Side chain swaps in a minibinder for a Chloracidobacterium DUF218 protein

Our target was a DUF218 domain-containing protein from Chloracidobacterium. The site comprised two helical stretches, their adjoining loops and a short piece of strand.

The target sequence: MVIVPGHAICLRPDAPDLTADDAWALQPYQRGEGGCYLEHIREGIRWAAEDGHRWLVFSGGYTHREHPTRSEAESYRQVAEAQGWWHCREVAARTLTETFARDSYENLRFGLWRFYDALGAWPAEVFVVGWAFKQQRFQWHAAALGWPAERFHYIGVNNPPDLAAAQAGESQALRDFLADPHGRQGRLSAKRHARNPFGRQPPAHWQSLLPH

The starting binder, 94 residues long: HHHDDDDDDDDDRDDARRRFRALKDYAKYLLKNSESRGLSKNTRAQLELVLEIAEEIEKSGPDSEKMTELVTIAFRYVAYLFADEKRRRRKKKR

Predicted structure:
């Protein structure tokens, strides 16, 4: 399974320039990051195309109050379609969207649930394709879920234009998850609430499907 | 006048404290031997962070269940750091 975590909703998936800020529903700190998200999608498709048994999961919920009909995950799939899957159209039939995740922990946890719910089996291996600076956070999430290290691969594609600001925020986020692995308290819980303005919850039976 | 009522809780706390000590000792051992083991700067920084957070959590006085969960995850995370080191070394030998 290849997971591509979402970071923003693409508002215009068929825009002629997907590096433009106005193609995305961006927070102020995400200025100039749209081109990076485009590269995450392309690399996720490329990694899924390398093995015909690999499924692709775009992961990210309805996280923006002004866009009640668009999830990050579905918008990422729409970008893939507009790009002709970068000539890897066979991946389209092996692609799922996970539309409940509100943070990086849930990208992985709900990605695993989505995969099992669709395919009836856990993936043999997990590849997470995204921000290079987030590798340790995703390794911590996989450890918290009991996922085996030898079956987990992090593919750091790129970093945001302002890496120093991203690393400063990352230090705090990693510390928060180290103390609260499942993100159930404090700032992590508050961020989840803020990123779920429509009160969506995954199917209750997904909690019983977690492998660890 | 406390032992009979608290025996299981005392055993769980002692077991949890022993596991925290084992984690801290293991992280310190790896840091002391990081050069001879060829550990990257990133792996060393992560081991230092795990040790720092373990000490912070221990000071906060969590219950034995939370302590056990954090230690279990932390040992798994160390295994992730080593798996990453192995992949790095294989890529360099290509």
């Amino acid at each position: 399974m290849v997971i591509v975590p979402g970071h923003a909703i693409c508002l215009r998936p068929d825009a002629p320039d997907l590096t433009a800020d106005d193609a995305w529903a961006l927070q102020p700190y995400q200025r100039g990051e749209g081109g990076c998200y485009l590269e995450h999608i392309r690399e996720g498709i490329r990694w899924a195309a390398e093995d015909g048994h690999r499924w692709l999961v775009f992961s990210g919920g309805y996280t923006h109050r002004e866009h009640p009909t668009r999830s990050e995950a579905e918008s990422y799939r729409q970008v893939a379609e507009a790009q002709g899957w970068w000539h890897c159209r066979e991946v389209a039939a092996r692609t799922l969207t996970e539309t409940f995740a509100r943070d990086s922990y849930e990208n992985l946890r709900f990605g695993l649930w989505r995969f099992y719910d669709a395919l009836g089996a856990w993936p043999a291996e997990v590849f997470v394709v995204g921000w290079a600076f987030k590798q340790q956070r995703f390794q911590w999430h996989a450890a918290a879920l009991g996922w085996p290290a030898e079956r987990f691969h992090y593919i750091g594609v790129n970093n945001p234009p302002d890496l120093a600001a991203a690393q400063a925020g990352e230090s705090q986020a990693l510390r928060d998850f180290l103390a609260d692995p499942h993100g159930r308290q404090g700032r992590l819980s508050a961020k989840r609430h803020a990123r779920n303005p429509f009160g969506r919850q995954p199917p209750a039976h997904w909690q019983s499907l977690l492998p660890h | 006048h406390h032992h009979d009522d608290d025996d299981d809780d005392d055993d769980d706390r002692d077991d949890a404290r022993r596991r925290f000590r084992a984690l801290k000792d293991y992280a310190k051992y790896l840091l002391k031997n990081s050069e001879s083991r060829g550990l990257s700067k990133n792996t060393r920084a992560q081991l230092e962070l795990v040790l720092e957070i373990a000490e912070e959590i221990e000071k906060s006085g969590p219950d034995s269940e939370k302590m056990t969960e954090l230690v279990t995850i932390a040992f798994r995370y160390v295994a992730y750091l080593f798996a990453d080191e192995k992949r790095r070394r294989r890529k360099k030998k290509r």

Every structure and outcome here came from computation, so treat them as plausible predictions that no experiment has checked.

Nonpolar target residues, including W140, A143, L178 and P181, lay among polar ones such as Q139 and R175. The binder laid its second helix against target R175 and L178, and its third across W140 and A143. Each mutant was compared with the best design up to that point, which I'll call the parent sequence. All swaps were in the binder.

The first mutant changed I to T at position 73 and D to N at position 84, and the modelled interface improved. On the third helix, the smaller threonine kept isoleucine's contacts with target W140, A143, A144 and P181. Position 84 lost its charge and moved its hydrogen bond from target Q135 to Q139. Meanwhile, binder L70 left target P181, and binder E69 gained a salt bridge to target R184 while nearing the similarly charged D180. The helix may have settled more favorably, though neither swap could be credited alone. Both were carried forward.

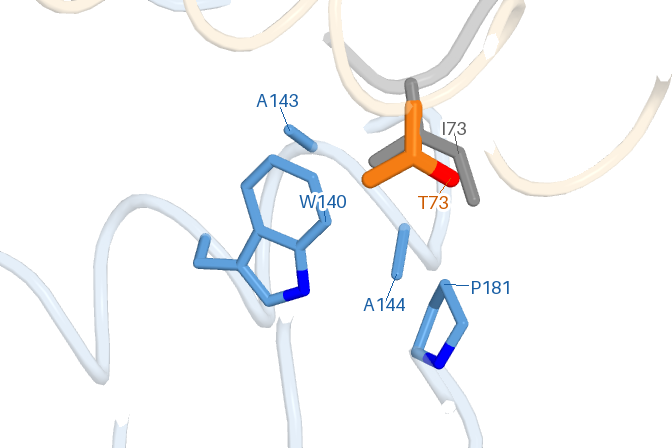
I to T at position 73 beside target W140, A143, A144 and P181, with the old side chain gray, the new one orange and target residues blue. The close-ups each come from a single predicted structure, whose polar contacts are dashed; the discussion ignores those that don't recur across predictions.

Next came L to F at position 70 and Y to F at position 80, a pair predicted to stabilize the complex. Leucine had rested against target W140, and the larger phenylalanine reached L178 too, plausibly filling the nonpolar space between them. At position 80, removing the hydroxyl cost a hydrogen bond to the backbone of target W147, but the ring stayed against Q139, A142, A143, A149 and F152. This mutant became the parent sequence.

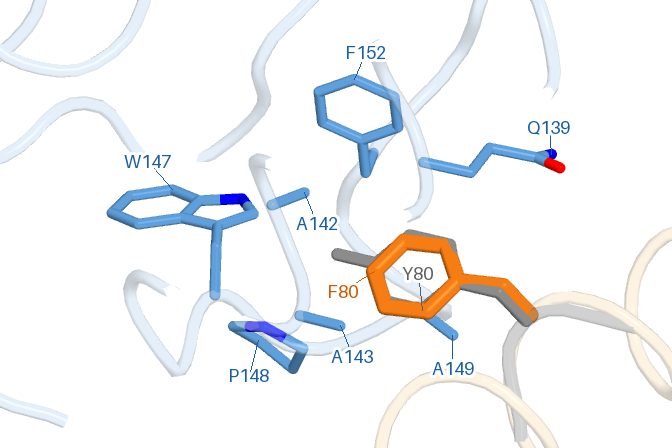
Y to F at position 80, among target residues including Q139, A143, W147 and F152.

With S to K at position 36 and K to R at position 66, computed binding stayed about level. Position 36, on the first helix, had no lasting contact with the target either way, and arginine at 66 only grazed target A179, as lysine had. Neither swap was kept.

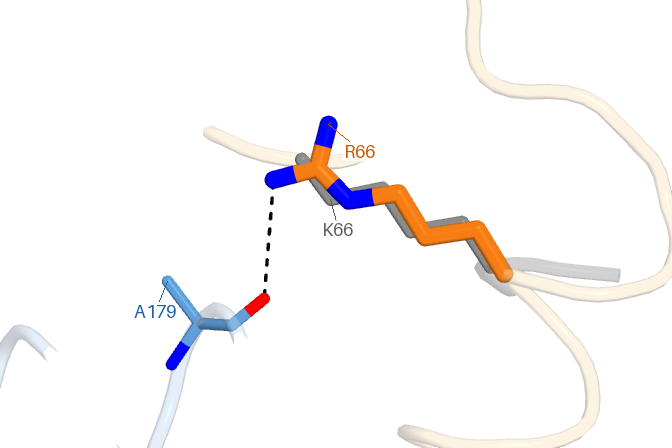
K to R at position 66, near target A179.

Swapping R to K at position 44 and A to E at position 45 left the modelled interface essentially unchanged. Although both sat on the second helix, neither engaged the target before or after, which probably explained the tolerance for a new charge. The parent sequence stood.

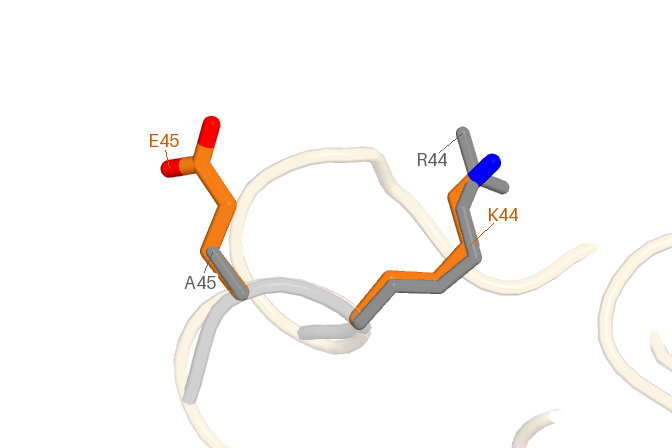
R to K at position 44 and A to E at position 45, with no target residue close enough to draw.

A mutant pairing K to R at position 66 with Y to F at position 77 was about as likely to bind as the parent sequence, by the model, and was set aside. Position 66 still skimmed target A179. Phenylalanine at 77 lay against target Q139 and W140 just as tyrosine had, suggesting that the hydroxyl added little.

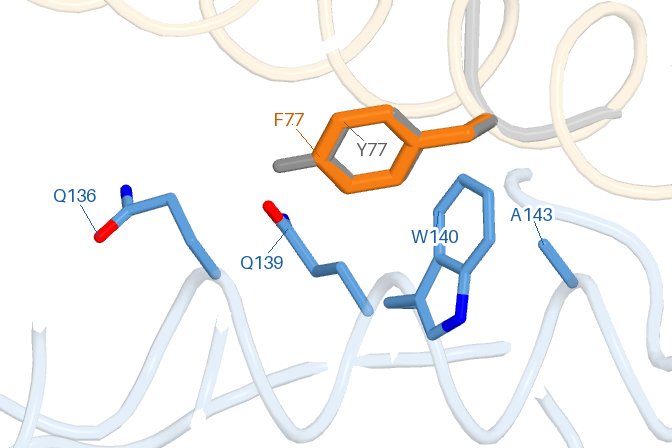
Y to F at position 77, with target Q136, Q139, W140 and A143.

Then came K to Y at position 66 and L to Q at position 81. Computed binding went down sharply, and the pair was dropped. Lysine had only brushed target A179, and leucine had made no consistent target contact, so the old contacts did not explain the loss. The mutant could not be placed reliably on the target. Perhaps polar glutamine disturbed the binder's own packing, but the tyrosine could also have been responsible.

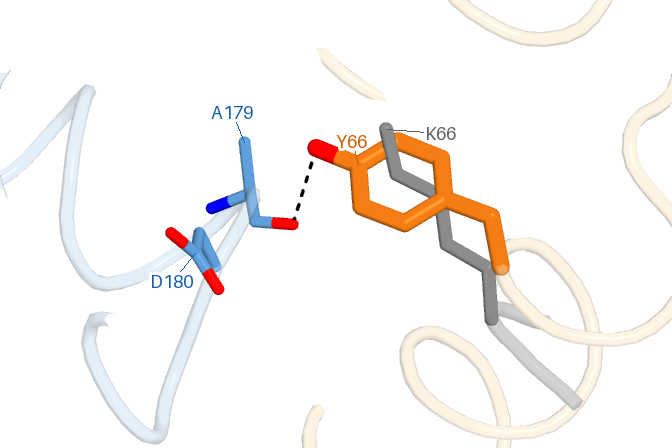
K to Y at position 66, near target A179 and D180.

Changing A to V at position 83 and K to R at position 93 had little effect on predicted stability. Valine settled against target A149 and E150, where alanine had hardly reached A149, and binder R87 gained contact with target H153 and a hydrogen bond to the E150 backbone. Position 93 remained unengaged. These extra contacts at the edge brought no clear benefit, so the parent sequence stayed.

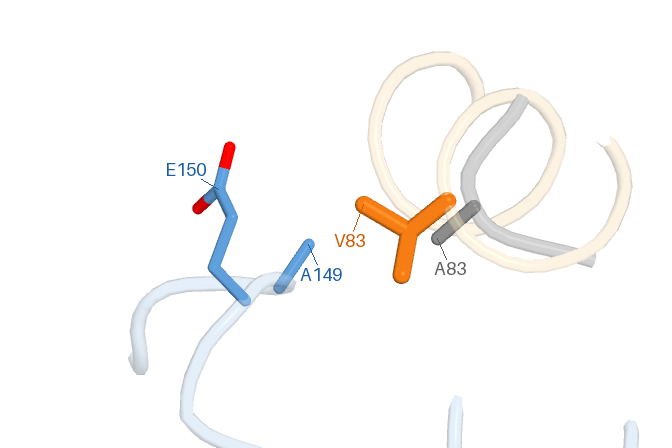
A to V at position 83, beside target A149 and E150.

For I to T at position 53 with K to R at position 66, expected binding strength was much the same, and neither was adopted. On the second helix, threonine gave up isoleucine's contact with target R175 but held L178 and A179, which apparently sufficed. Arginine at 66 remained on the fringe of target A179.

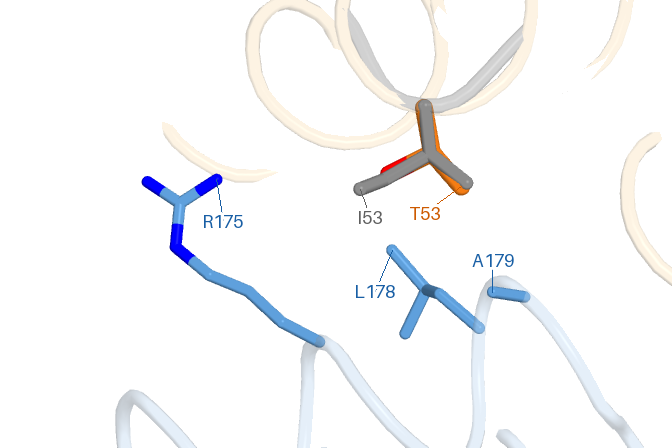
I to T at position 53, with target R175, L178 and A179.

The mutant carrying D to T at position 9 and S to A at position 64 scarcely moved computed binding. These positions, on the first and third helices, formed no persistent target contacts in either version, and the parent sequence was retained.

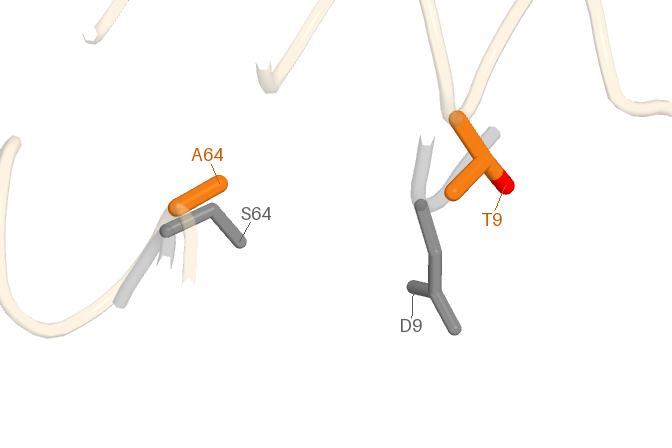
D to T at position 9 and S to A at position 64, with no target residue near enough to show.

With I to L at position 57 and Y to F at position 77, the modelled interface neither clearly improved nor deteriorated. Leucine, like isoleucine, made only glancing contact with target A179, and the ring at 77 again covered target Q139 and W140. These conservative swaps were not carried forward.

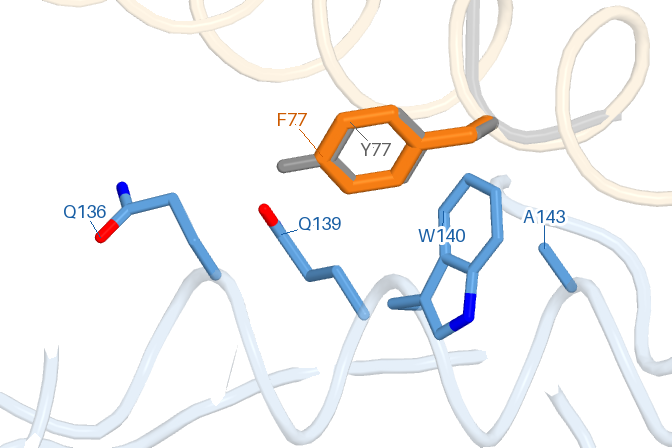
Y to F at position 77, alongside target Q136, Q139, W140 and A143.

Swapping E to K at position 69 and Y to H at position 77 was predicted to destabilize the complex greatly. In the parent sequence, binder E69 leaned on target P181 and H182, hydrogen bonded to H182 and formed a salt bridge with R184. Lysine would put a positive charge near that arginine, while histidine would offer target W140 a smaller, more polar ring. Either could have hurt, but the mutant had no trustworthy bound arrangement to inspect. It was discarded.

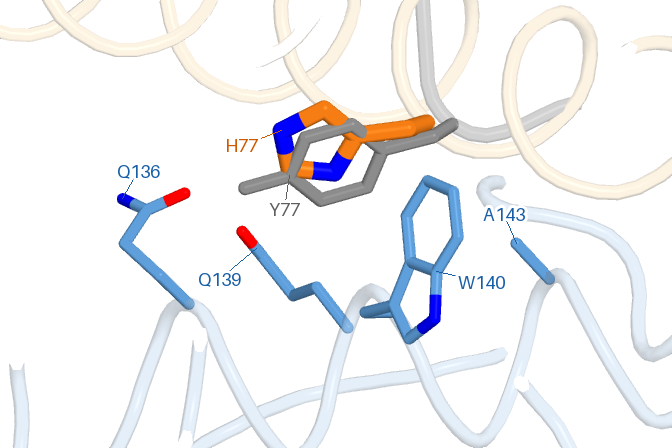
Y to H at position 77, laid onto the parent sequence's pose beside target Q136, Q139, W140 and A143.

Another mutant combined L to I at position 49 with F to L at position 70. It was expected to be a much weaker binder and was rejected. Leucine at 49 had spanned target L174, R175 and L178, whereas isoleucine, branching nearer the backbone, held only L178. Leucine at 70 traded phenylalanine's firm packing against target W140 and L178 for faint contacts, and binder E69 drew away from target D180 and P181. Looser packing on both helices seemed the likely cause, though the swaps' shares could not be separated.

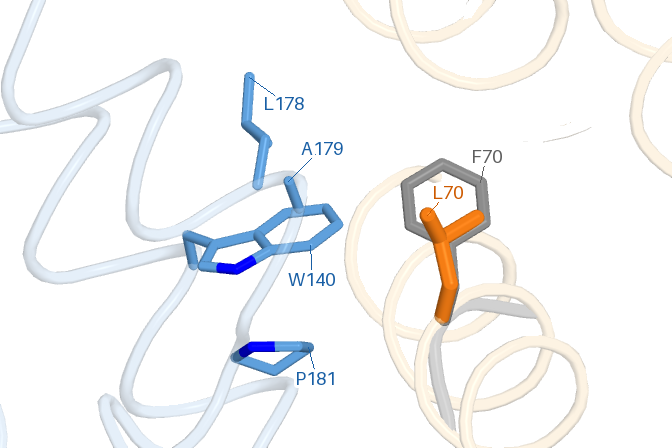
F to L at position 70, with target W140, L178, A179 and P181.

After R to N at position 76 and R to I at position 87, computed binding held roughly steady. Asparagine lost touch with target G146 but preserved both the packing on A143 and the hydrogen bond to its backbone. Isoleucine at 87 gave up a hydrogen bond to the backbone of target F152, which therefore looked dispensable. The parent sequence remained.

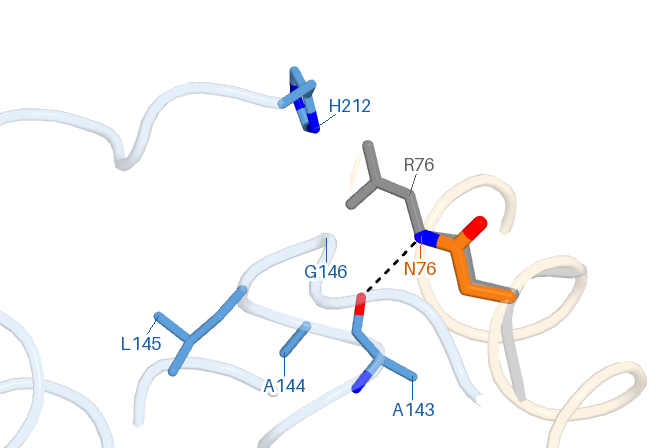
R to N at position 76, near target A143, A144, L145, G146 and H212.

With V to Y at position 50 and I to E at position 57, the modelled interface deteriorated badly. These second-helix residues had only lightly touched target L178 and A179, respectively, and the mutant found no dependable placement. Bulky tyrosine may have crowded its neighbors, or glutamate may have brought charge into nonpolar surroundings. Neither swap was kept.

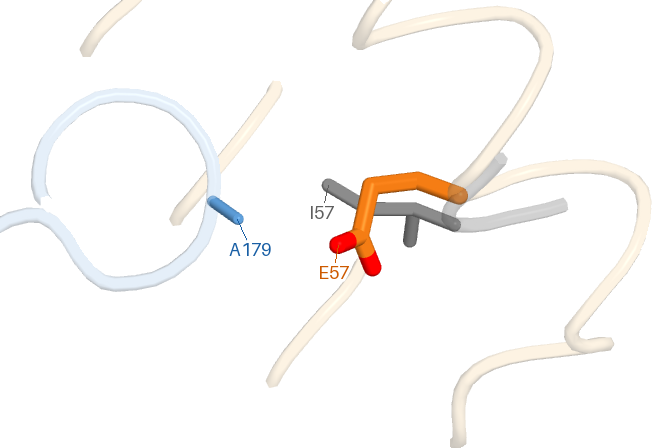
I to E at position 57, near target A179.

Changing R to A at position 76 and R to K at position 87 left binding about equally likely, by the model. Alanine still touched target A143, and lysine just reached target H153. Both arginines' hydrogen bonds to the target backbone were gone, suggesting that neither was essential. These swaps were also left behind.

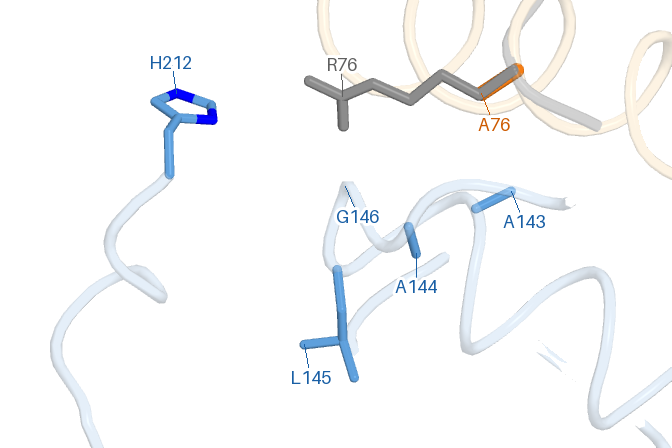
R to A at position 76, with target A143, A144, L145, G146 and H212.

Pairing I to Y at position 53 with T to F at position 73 sent computed binding steeply down. Isoleucine had rested on target R175, L178 and A179, and threonine had nestled among target W140, A143, A144 and P181. One or both rings were probably too large for those spaces, though no reliable complex emerged to confirm it. The parent sequence stood.

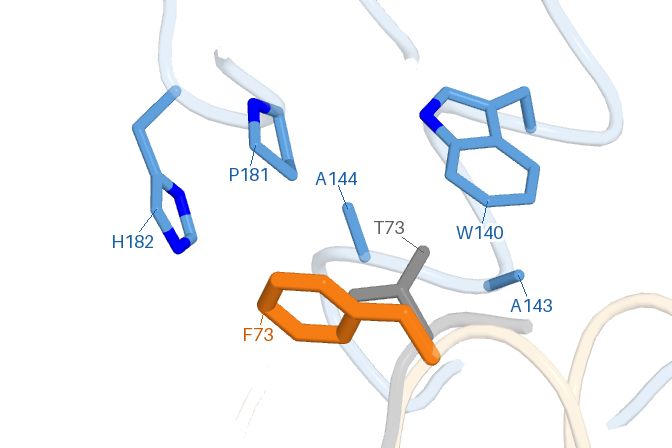
T to F at position 73, among target W140, A143, A144, P181 and H182.

The best design overall was the second mutant, carrying F70, T73, F80 and N84. It was predicted to bind far better than the starting binder, with a confidently modelled interface.

Its sequence: HHHDDDDDDDDDRDDARRRFRALKDYAKYLLKNSESRGLSKNTRAQLELVLEIAEEIEKSGPDSEKMTEFVTTAFRYVAFLFANEKRRRRKKKR

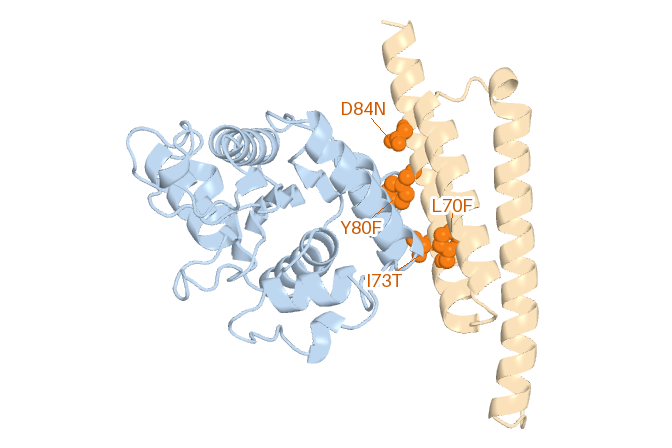
The whole final complex, with the target pale blue, the binder pale orange and the side chains that differ from the start as orange spheres.

So what did this target want? The predictions favored a nonpolar center on the binder: leucine at 49 against target L174, R175 and L178, phenylalanine at 70 bridging target W140 and L178, tyrosine or phenylalanine at 77, and phenylalanine at 80. They favored modest side chains nearby, isoleucine or threonine at 53 and threonine at 73. Around these, binder E52 and E69 paired with target R175 and R184, and binder N84 hydrogen bonded to target Q139, while positions 76, 83 and 87 tolerated change.

The warnings all came from paired swaps, so individual blame stayed uncertain. The predictions disfavored large rings at 53 and 73, isoleucine at 49 with leucine at 70, and lysine at 69 with histidine at 77. Even where target contact was slight or absent, they argued against tyrosine at 50 with glutamate at 57, and tyrosine at 66 with glutamine at 81.